# A nanobody against eIF1

A helix lysine of insect eIF1, a translation initiation factor, sits at the centre of this site, ringed by the nanobody's CDR3 backbone. All structures and outcomes here are computed, and none comes from an assay.

Target: MSIQNLNTFDPFADAIKGADDDVQDGLVHIRIQQRNGRKTLTTVQGLSAEYDLKKIVRACKKEFACNGTVIEHPEYGEVLQLQGDQRENICQWLTKSGLAKPDQLKVHGF

Starting nanobody: QVQLQESGGGLVQAGGSLRLSCAASGSTDLISYTGWYRQAPGKQRELLASIQRNGSTDYADSVKDRFTISRDNAKNTVYLQINSLKPEDTAVYYCNSVGLGRSSDDDNYWGQGTQVTVSS

Predicted complex (target, then binder):
Amino acid sequence: MSIQNLNTFDPFADAIKGADDDVQDGLVHIRIQQRNGRKTLTTVQGLSAEYDLKKIVRACKKEFACNGTVIEHPEYGEVLQLQGDQRENICQWLTKSGLAKPDQLKVHGF
Amino acid sequence: QVQLQESGGGLVQAGGSLRLSCAASGSTDLISYTGWYRQAPGKQRELLASIQRNGSTDYADSVKDRFTISRDNAKNTVYLQINSLKPEDTAVYYCNSVGLGRSSDDDNYWGQGTQVTVSS
């Protein structure tokens, strides 16, 4: 359970403020983050508030065989965080589970 | 929260067919998975078929030629058509759904089961 050192890292630090003028409020943003000496993390931001991200983390941990947690961001609210590069896995899982359509997914860092 | 109600079981002769129904009520638009299971006396509960929210289906090898899972979204009901029944298919059949909503701490829902008895 060593992925919980999230207070020293902003998972949105590589977002280009004002340069990525995405006015589409319904998008689900999938990001990868790496820090020197730290394992890769995948974050998922923008899932509908009607879903319980704790349940989603539990399902993803079983499906992807990875660690994960929910973090609270002051601007974005609840954000799903998964250990490793889970970008492809989470896109497929969100689609098959009906939590997002493919055109609602924005994958950063490719 | 989700409530599941199974129906359609009963007594049937070998070679016969039944259609089992799993009617869901409550927060059903947040269901991501529905599966049909069975448990015979003295045996472990086994997964027979499942359907994902996007329509993807999966079947146990033991039943894939005889059982068909389907869904009617307008009725919030998942069906299991069970054909060419054998005495070995005698069991209580259960449906199971996974829900991802905030209205309950539970994410895993089971119906009460429906008995299928296949006579020789």

Numbering is sequential along each chain, not by an antibody scheme. Every replacement is in the binder, and each trial modifies the incumbent, the best design so far.

## The CDR3 and CDR2 contacts

Trial 1. If p.Gly99Pro, p.Leu100Met and p.Arg102Lys were the only differences from the incumbent, would binding remain the same?

Prediction: No, it would fall sharply, with no reliable pose. In the incumbent's CDR3, Gly99 grazes target Lys55, Leu100 nestles against target Lys55, Ile56 and Leu99, and Arg102 forms a salt bridge with target Glu78. Any of the replacements could be responsible.

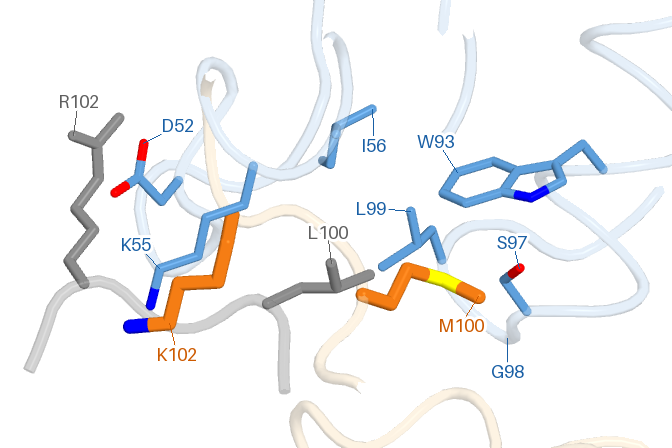
Here p.Arg102Lys and p.Leu100Met are laid onto the earlier pose near target Asp52, Lys55 and Ile56, with old side chains gray, new ones orange and target residues blue. These views use one predicted model apiece and draw its polar contacts as dashes; the text follows the consensus of the predictions, so the two can differ.

Trial 2. Would the p.Arg53Ile variant bind less well than the incumbent?

Prediction: Yes, far less well, and its placement becomes uncertain. Arg53 in CDR2 lies against target Ser97 and Gly98. Isoleucine branches beside the backbone and may crowd that close approach.

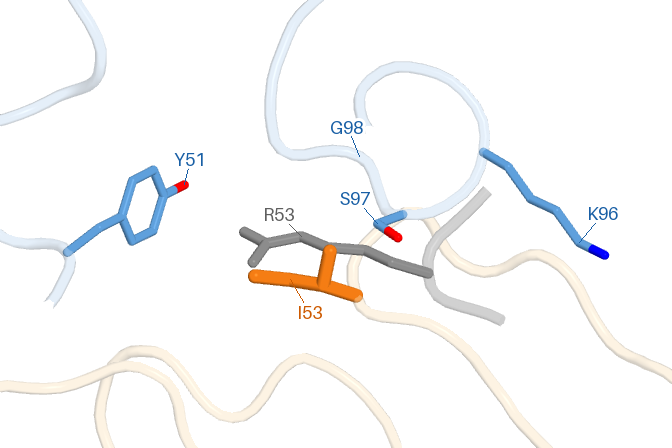
The p.Arg53Ile replacement is shown with target Lys96, Ser97 and Gly98.

Trial 3. If we introduce p.Asn54Trp, does binding go down?

Prediction: Yes, it drops steeply, leaving no credible pose. Asn54 in CDR2 touches target Lys96, and their backbones hydrogen-bond. A bulky indole probably cannot fit at that distance.

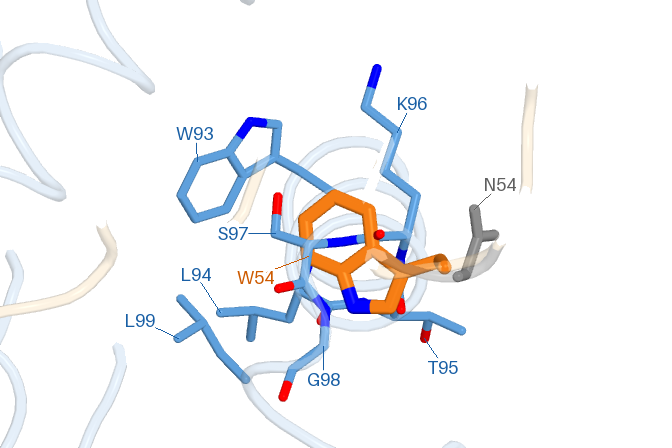
The p.Asn54Trp replacement is laid onto the earlier pose near target Thr95 and Lys96.

Trial 4. With p.Arg102Tyr alone, would binding remain the same?

Prediction: No, it would decrease greatly, with no dependable pose. Besides pairing with target Glu78, Arg102 hydrogen-bonds to the backbone of target Ala49 and Tyr51. Tyrosine lacks the charge and multiple donors that seem to suit this acidic loop.

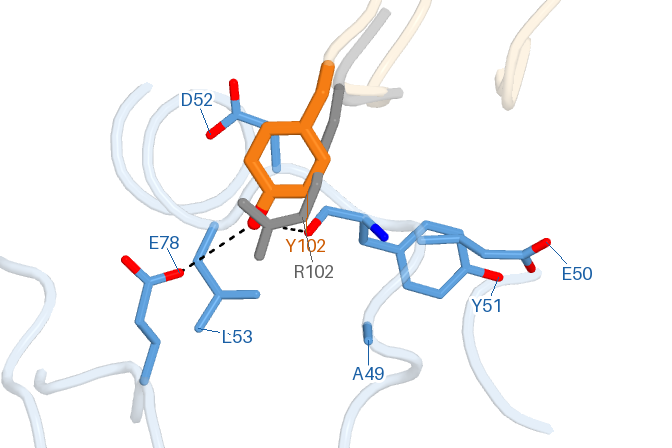
The p.Arg102Tyr replacement is shown with target Ala49, Glu50, Tyr51 and Glu78.

Trial 5. Would a variant with p.Asn54Thr, p.Gly101Lys and p.Asp106Tyr bind less well?

Prediction: Yes, much less well, and it cannot be placed reliably. Asn54 meets target Lys96, while the backbones of Gly101 and Asp106 hydrogen-bond to target Lys55. Larger side chains might distort CDR3, but the effects cannot be separated.

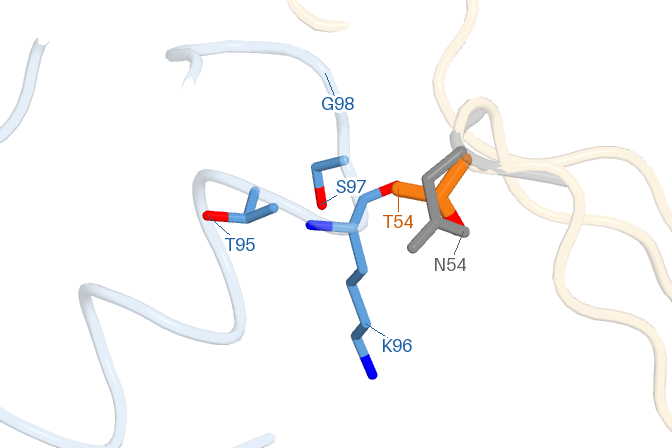
The p.Asn54Thr replacement is laid onto the earlier pose beside target Lys96 and Ser97.

Trial 6. If we introduce p.Gly99Gln, p.Arg102Val and p.Asp106Gln, does binding go down?

Prediction: Yes, it plunges, and no clear pose emerges. Valine cannot supply Arg102's salt bridge or side-chain hydrogen bonds. That plausibly contributes, though the other replacements also alter the loop around target Lys55.

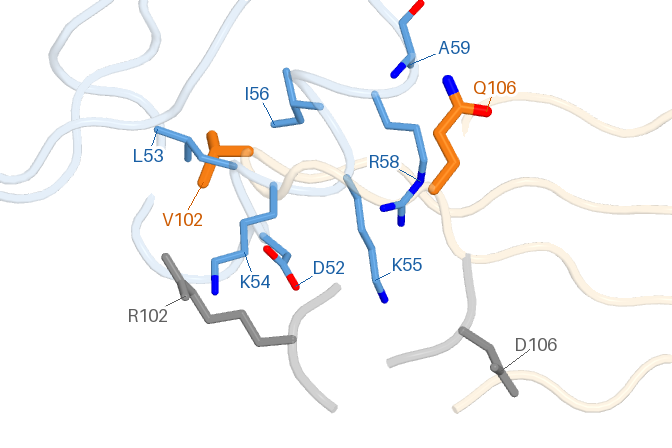
Here p.Arg102Val and p.Asp106Gln are laid onto the earlier pose near target Asp52, Lys55 and Arg58.

## CDR1 and the flanks of CDR3

Trial 7. If p.Ser32Thr were the only difference, would binding remain the same?

Prediction: Yes, about the same. In CDR1, threonine rests on target Ser97 as serine does, so the extra methyl seems tolerated. Binder Arg53 gains a hydrogen bond to target Tyr51, but the incumbent stays.

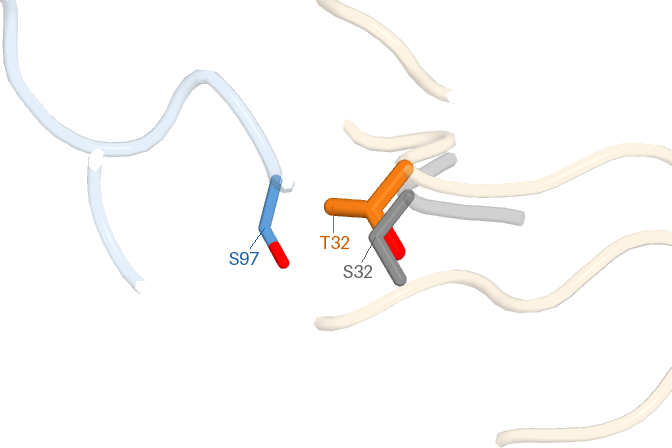
The p.Ser32Thr replacement is shown against target Ser97.

Trial 8. Would the p.Asp106Gly variant bind less well?

Prediction: Yes, far less well, without a trustworthy pose. Asp106 bonds to target Lys55 through its backbone, which glycine retains, so the contacts do not explain this. Aspartate may help shape CDR3 or attract the basic helix.

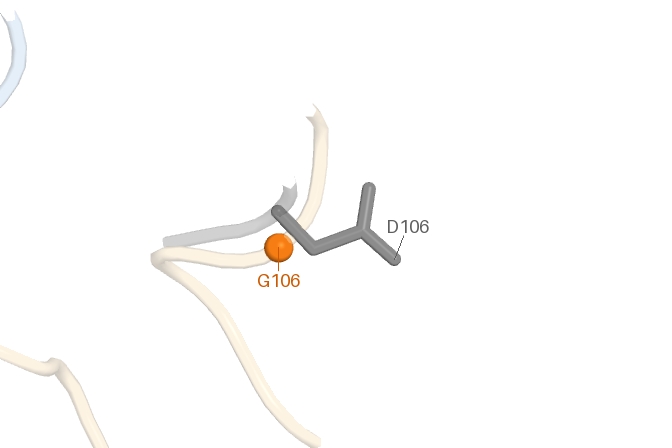
The p.Asp106Gly replacement is laid onto the earlier pose, with no target residue near enough to draw.

Trial 9. If we introduce p.Gly99Glu, does binding go down?

Prediction: Yes, it drops heavily, and the pose is unresolved. Gly99 only brushes target Lys55. Despite glutamate's complementary charge, the loop may need glycine's small size or backbone freedom.

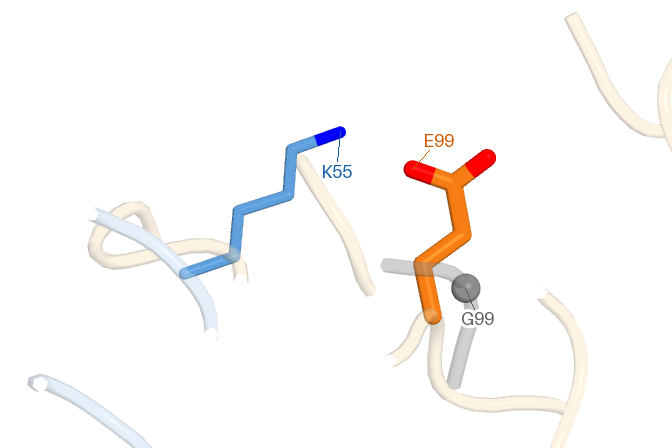
The p.Gly99Glu replacement is laid onto the earlier pose beside target Lys55.

Trial 10. With p.Tyr109Phe alone, would binding remain the same?

Prediction: Yes, roughly. Tyr109, at the end of CDR3, skims target Lys55, and phenylalanine makes no lasting contact. The hydroxyl appears dispensable, and the incumbent stays.

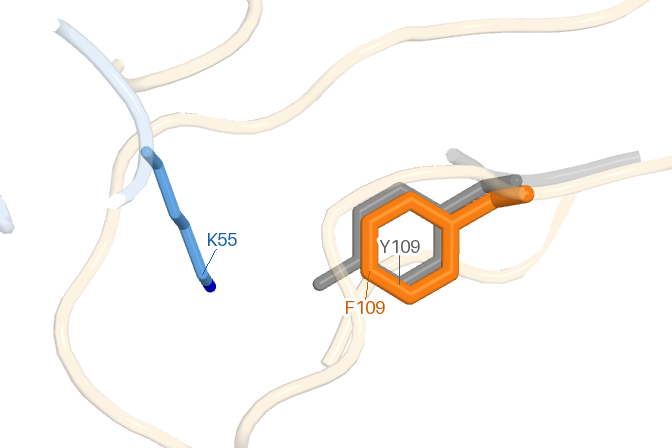
The p.Tyr109Phe replacement is shown with target Lys55.

Trial 11. Would a variant with p.Leu30Ile, p.Gln52Thr and p.Gly101Leu bind less well?

Prediction: Yes, less well, with an uncertain pose. In the incumbent, Leu30 leans on target Glu50 and Tyr51, Gln52 on target Lys96, and Gly101 bonds to target Lys55. A shortened residue 52 or a crowded position 101 could each matter.

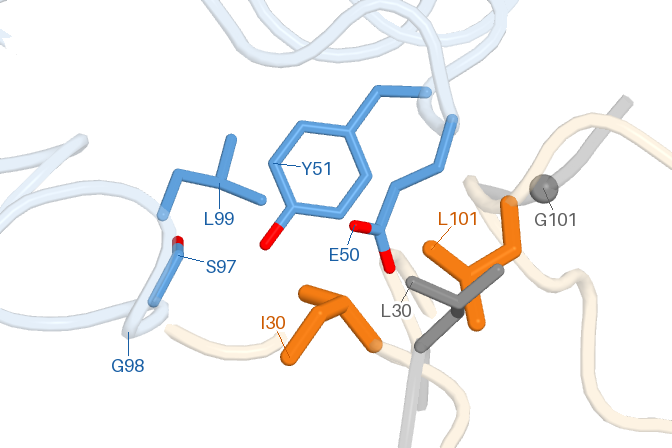
Here p.Gly101Leu and p.Leu30Ile are shown with target Glu50, Tyr51 and Leu99.

## CDR2 and its neighbours

Trial 12. If we introduce p.Arg53Gly, does binding go down?

Prediction: No, it goes up, and this variant becomes the incumbent. Arginine's packing on target Ser97 and Gly98 gives way to a backbone hydrogen bond between Gly53 and target Lys96. Binder Asn54 also gains a bond to the backbone of target Thr95. Removing the side chain probably lets CDR2 settle closer, consistent with isoleucine's poor showing.

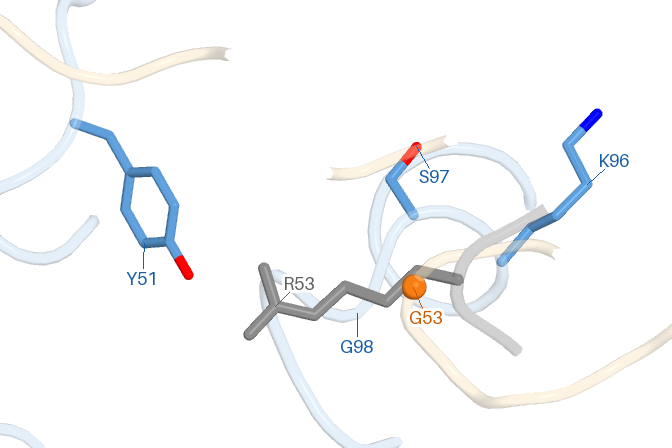
The p.Arg53Gly replacement is shown with target Lys96, Ser97 and Gly98.

Trial 13. If p.Leu30Ile were the only difference, would binding remain the same?

Prediction: Yes, about the same, so the incumbent stays. Either isomer covers target Glu50 and Tyr51. A new backbone bond between binder Arg102 and target Glu50 brings no evident benefit.

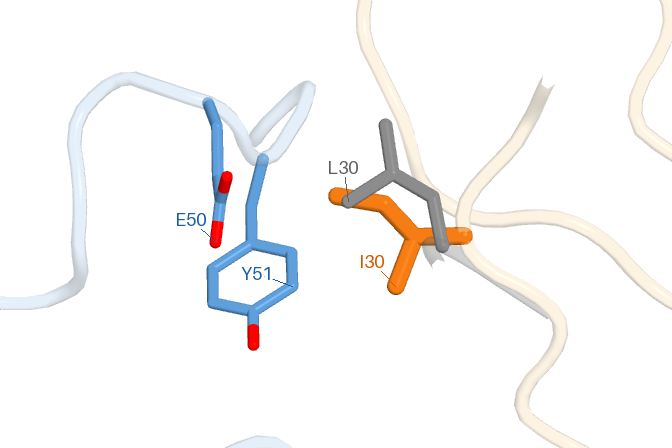
The p.Leu30Ile replacement is shown against target Glu50 and Tyr51.

Trial 14. Would a variant with p.Ser32Thr, p.Asn54Asp and p.Leu100Val bind less well?

Prediction: No, it would bind better, and all three are carried forward. Thr32 touches target Leu99 as well as Ser97, and Val100 keeps leucine's contacts. Asp54 loses target Thr95 but retains the backbone bond to target Lys96, whose charge may favor an acid. No single replacement can be credited.

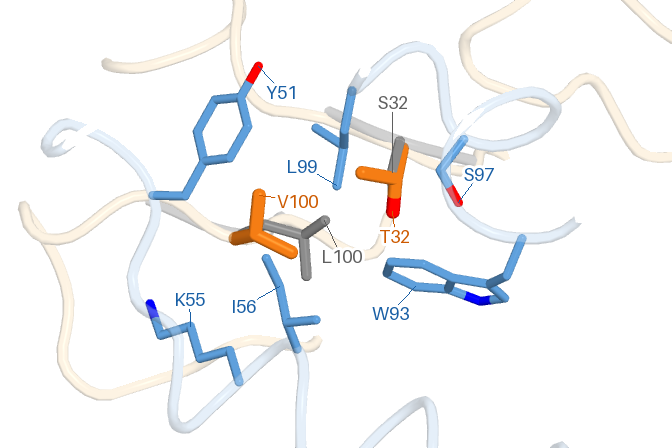
Here p.Leu100Val and p.Ser32Thr are shown with target Ile56, Ser97 and Leu99.

## The base of CDR3 and the surrounding loops

Trial 15. If we introduce p.Val98Tyr, does binding go down?

Prediction: No, it goes up, giving a new incumbent. Val98 has no persistent target contact, whereas tyrosine reaches target Ala59 and hydrogen-bonds to the backbone of target Lys55. A long ring with a polar tip apparently spans the gap to the helix.

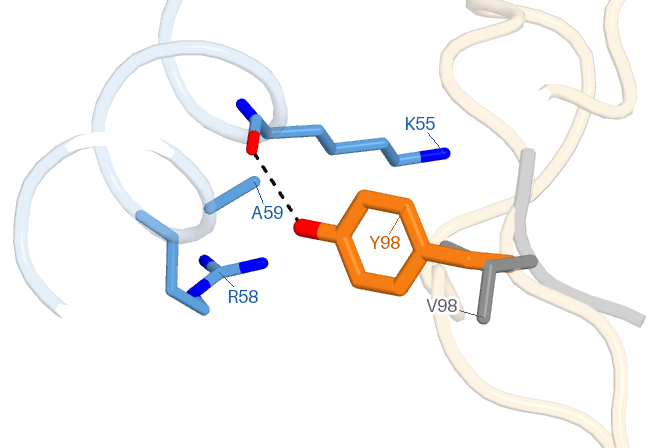
The p.Val98Tyr replacement is shown with target Lys55, Arg58 and Ala59.

Trial 16. With p.Ser56Arg, p.Tyr98Arg and p.Gly101Ala together, would binding remain the same?

Prediction: Yes, approximately, and the incumbent stays. Arg98 gives up tyrosine's contacts, while Arg56 in CDR2 lies along target Lys96, which serine only grazes. Ala101 keeps the backbone bond to target Lys55. Gains and losses may cancel.

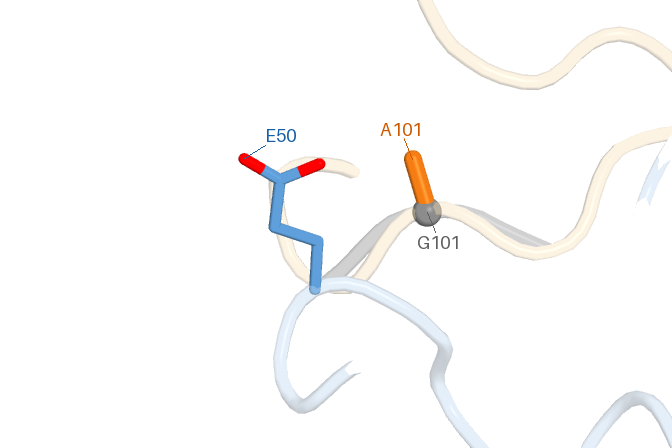
The p.Gly101Ala replacement is shown near target Glu50.

Trial 17. Would a variant with p.Tyr98Phe, p.Gly99Ser and p.Val100Ala bind less well?

Prediction: Yes, less well, and the pose moves. Phe98 lacks tyrosine's hydrogen bond but touches target Ile56, Ala59, Trp93 and Leu99, and Ser99 bonds to target Lys55. Ala100 keeps its backbone bond to target Asp52 but trades valine's packing for target Tyr51. CDR1 gains contacts around target Ser97, while binder Gln52 and Gly53 lose target Lys96. The new contacts apparently cannot repay those lost.

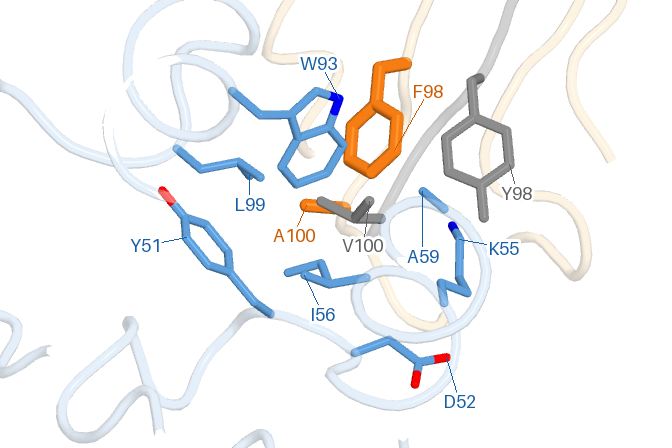
Here p.Val100Ala and p.Tyr98Phe are shown with target Tyr51, Ile56, Trp93 and Leu99.

Trial 18. If we introduce p.Thr28Ile, p.Leu30Ile and p.Tyr33Arg, does binding go down?

Prediction: No, it goes up, and all three CDR1 replacements are kept. Positions 28 and 33 make no stable target contact before or after, and Ile30 still covers target Glu50 and Tyr51. Binder Arg102 gains a backbone bond to target Glu50, but that also appears in trial 13 without benefit. The contacts leave this gain unexplained.

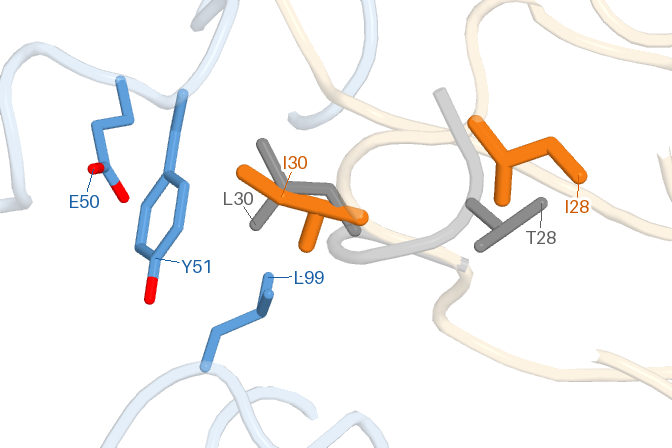
Here p.Leu30Ile and p.Thr28Ile are shown with target Glu50, Tyr51 and Leu99.

## What this target wants

The best design comes from trial 18, with a confidently modelled interface and far better predicted binding than the start. It carries p.Thr28Ile, p.Leu30Ile, p.Ser32Thr, p.Tyr33Arg, p.Arg53Gly, p.Asn54Asp, p.Val98Tyr and p.Leu100Val.

Final nanobody: QVQLQESGGGLVQAGGSLRLSCAASGSIDIITRTGWYRQAPGKQRELLASIQGDGSTDYADSVKDRFTISRDNAKNTVYLQINSLKPEDTAVYYCNSYGVGRSSDDDNYWGQGTQVTVSS

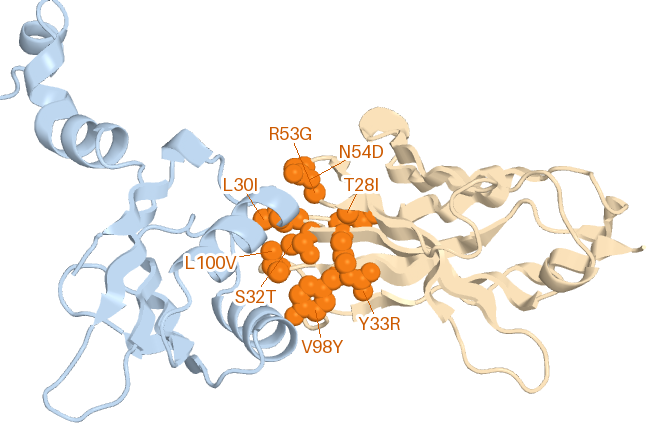
The final complex shows the target in pale blue, the binder in pale orange and side chains that differ from the start as orange spheres.

The predictions favor a CDR3 that surrounds target Lys55 with backbone hydrogen bonds from binder positions 101, 104 and 106. They favor keeping Gly99 and Asp106, a small residue at 101, Arg102 for the acidic loop and target Glu78, and Asp107 opposite target Arg58. Valine or leucine at binder position 100 suits target Ile56 and Leu99, while binder Tyr98 adds contact with the helix.

In CDR2, they favor Gly53 and a compact asparagine or aspartate at 54, bonded to the backbone of target Lys96. In CDR1, leucine or isoleucine at 30 suits target Glu50 and Tyr51, and serine or threonine at 32 suits target Ser97.

The clearest things to avoid in the binder, each predicted to be very costly alone, are isoleucine at 53, tryptophan at 54, glutamate at 99, tyrosine at 102 and glycine at 106.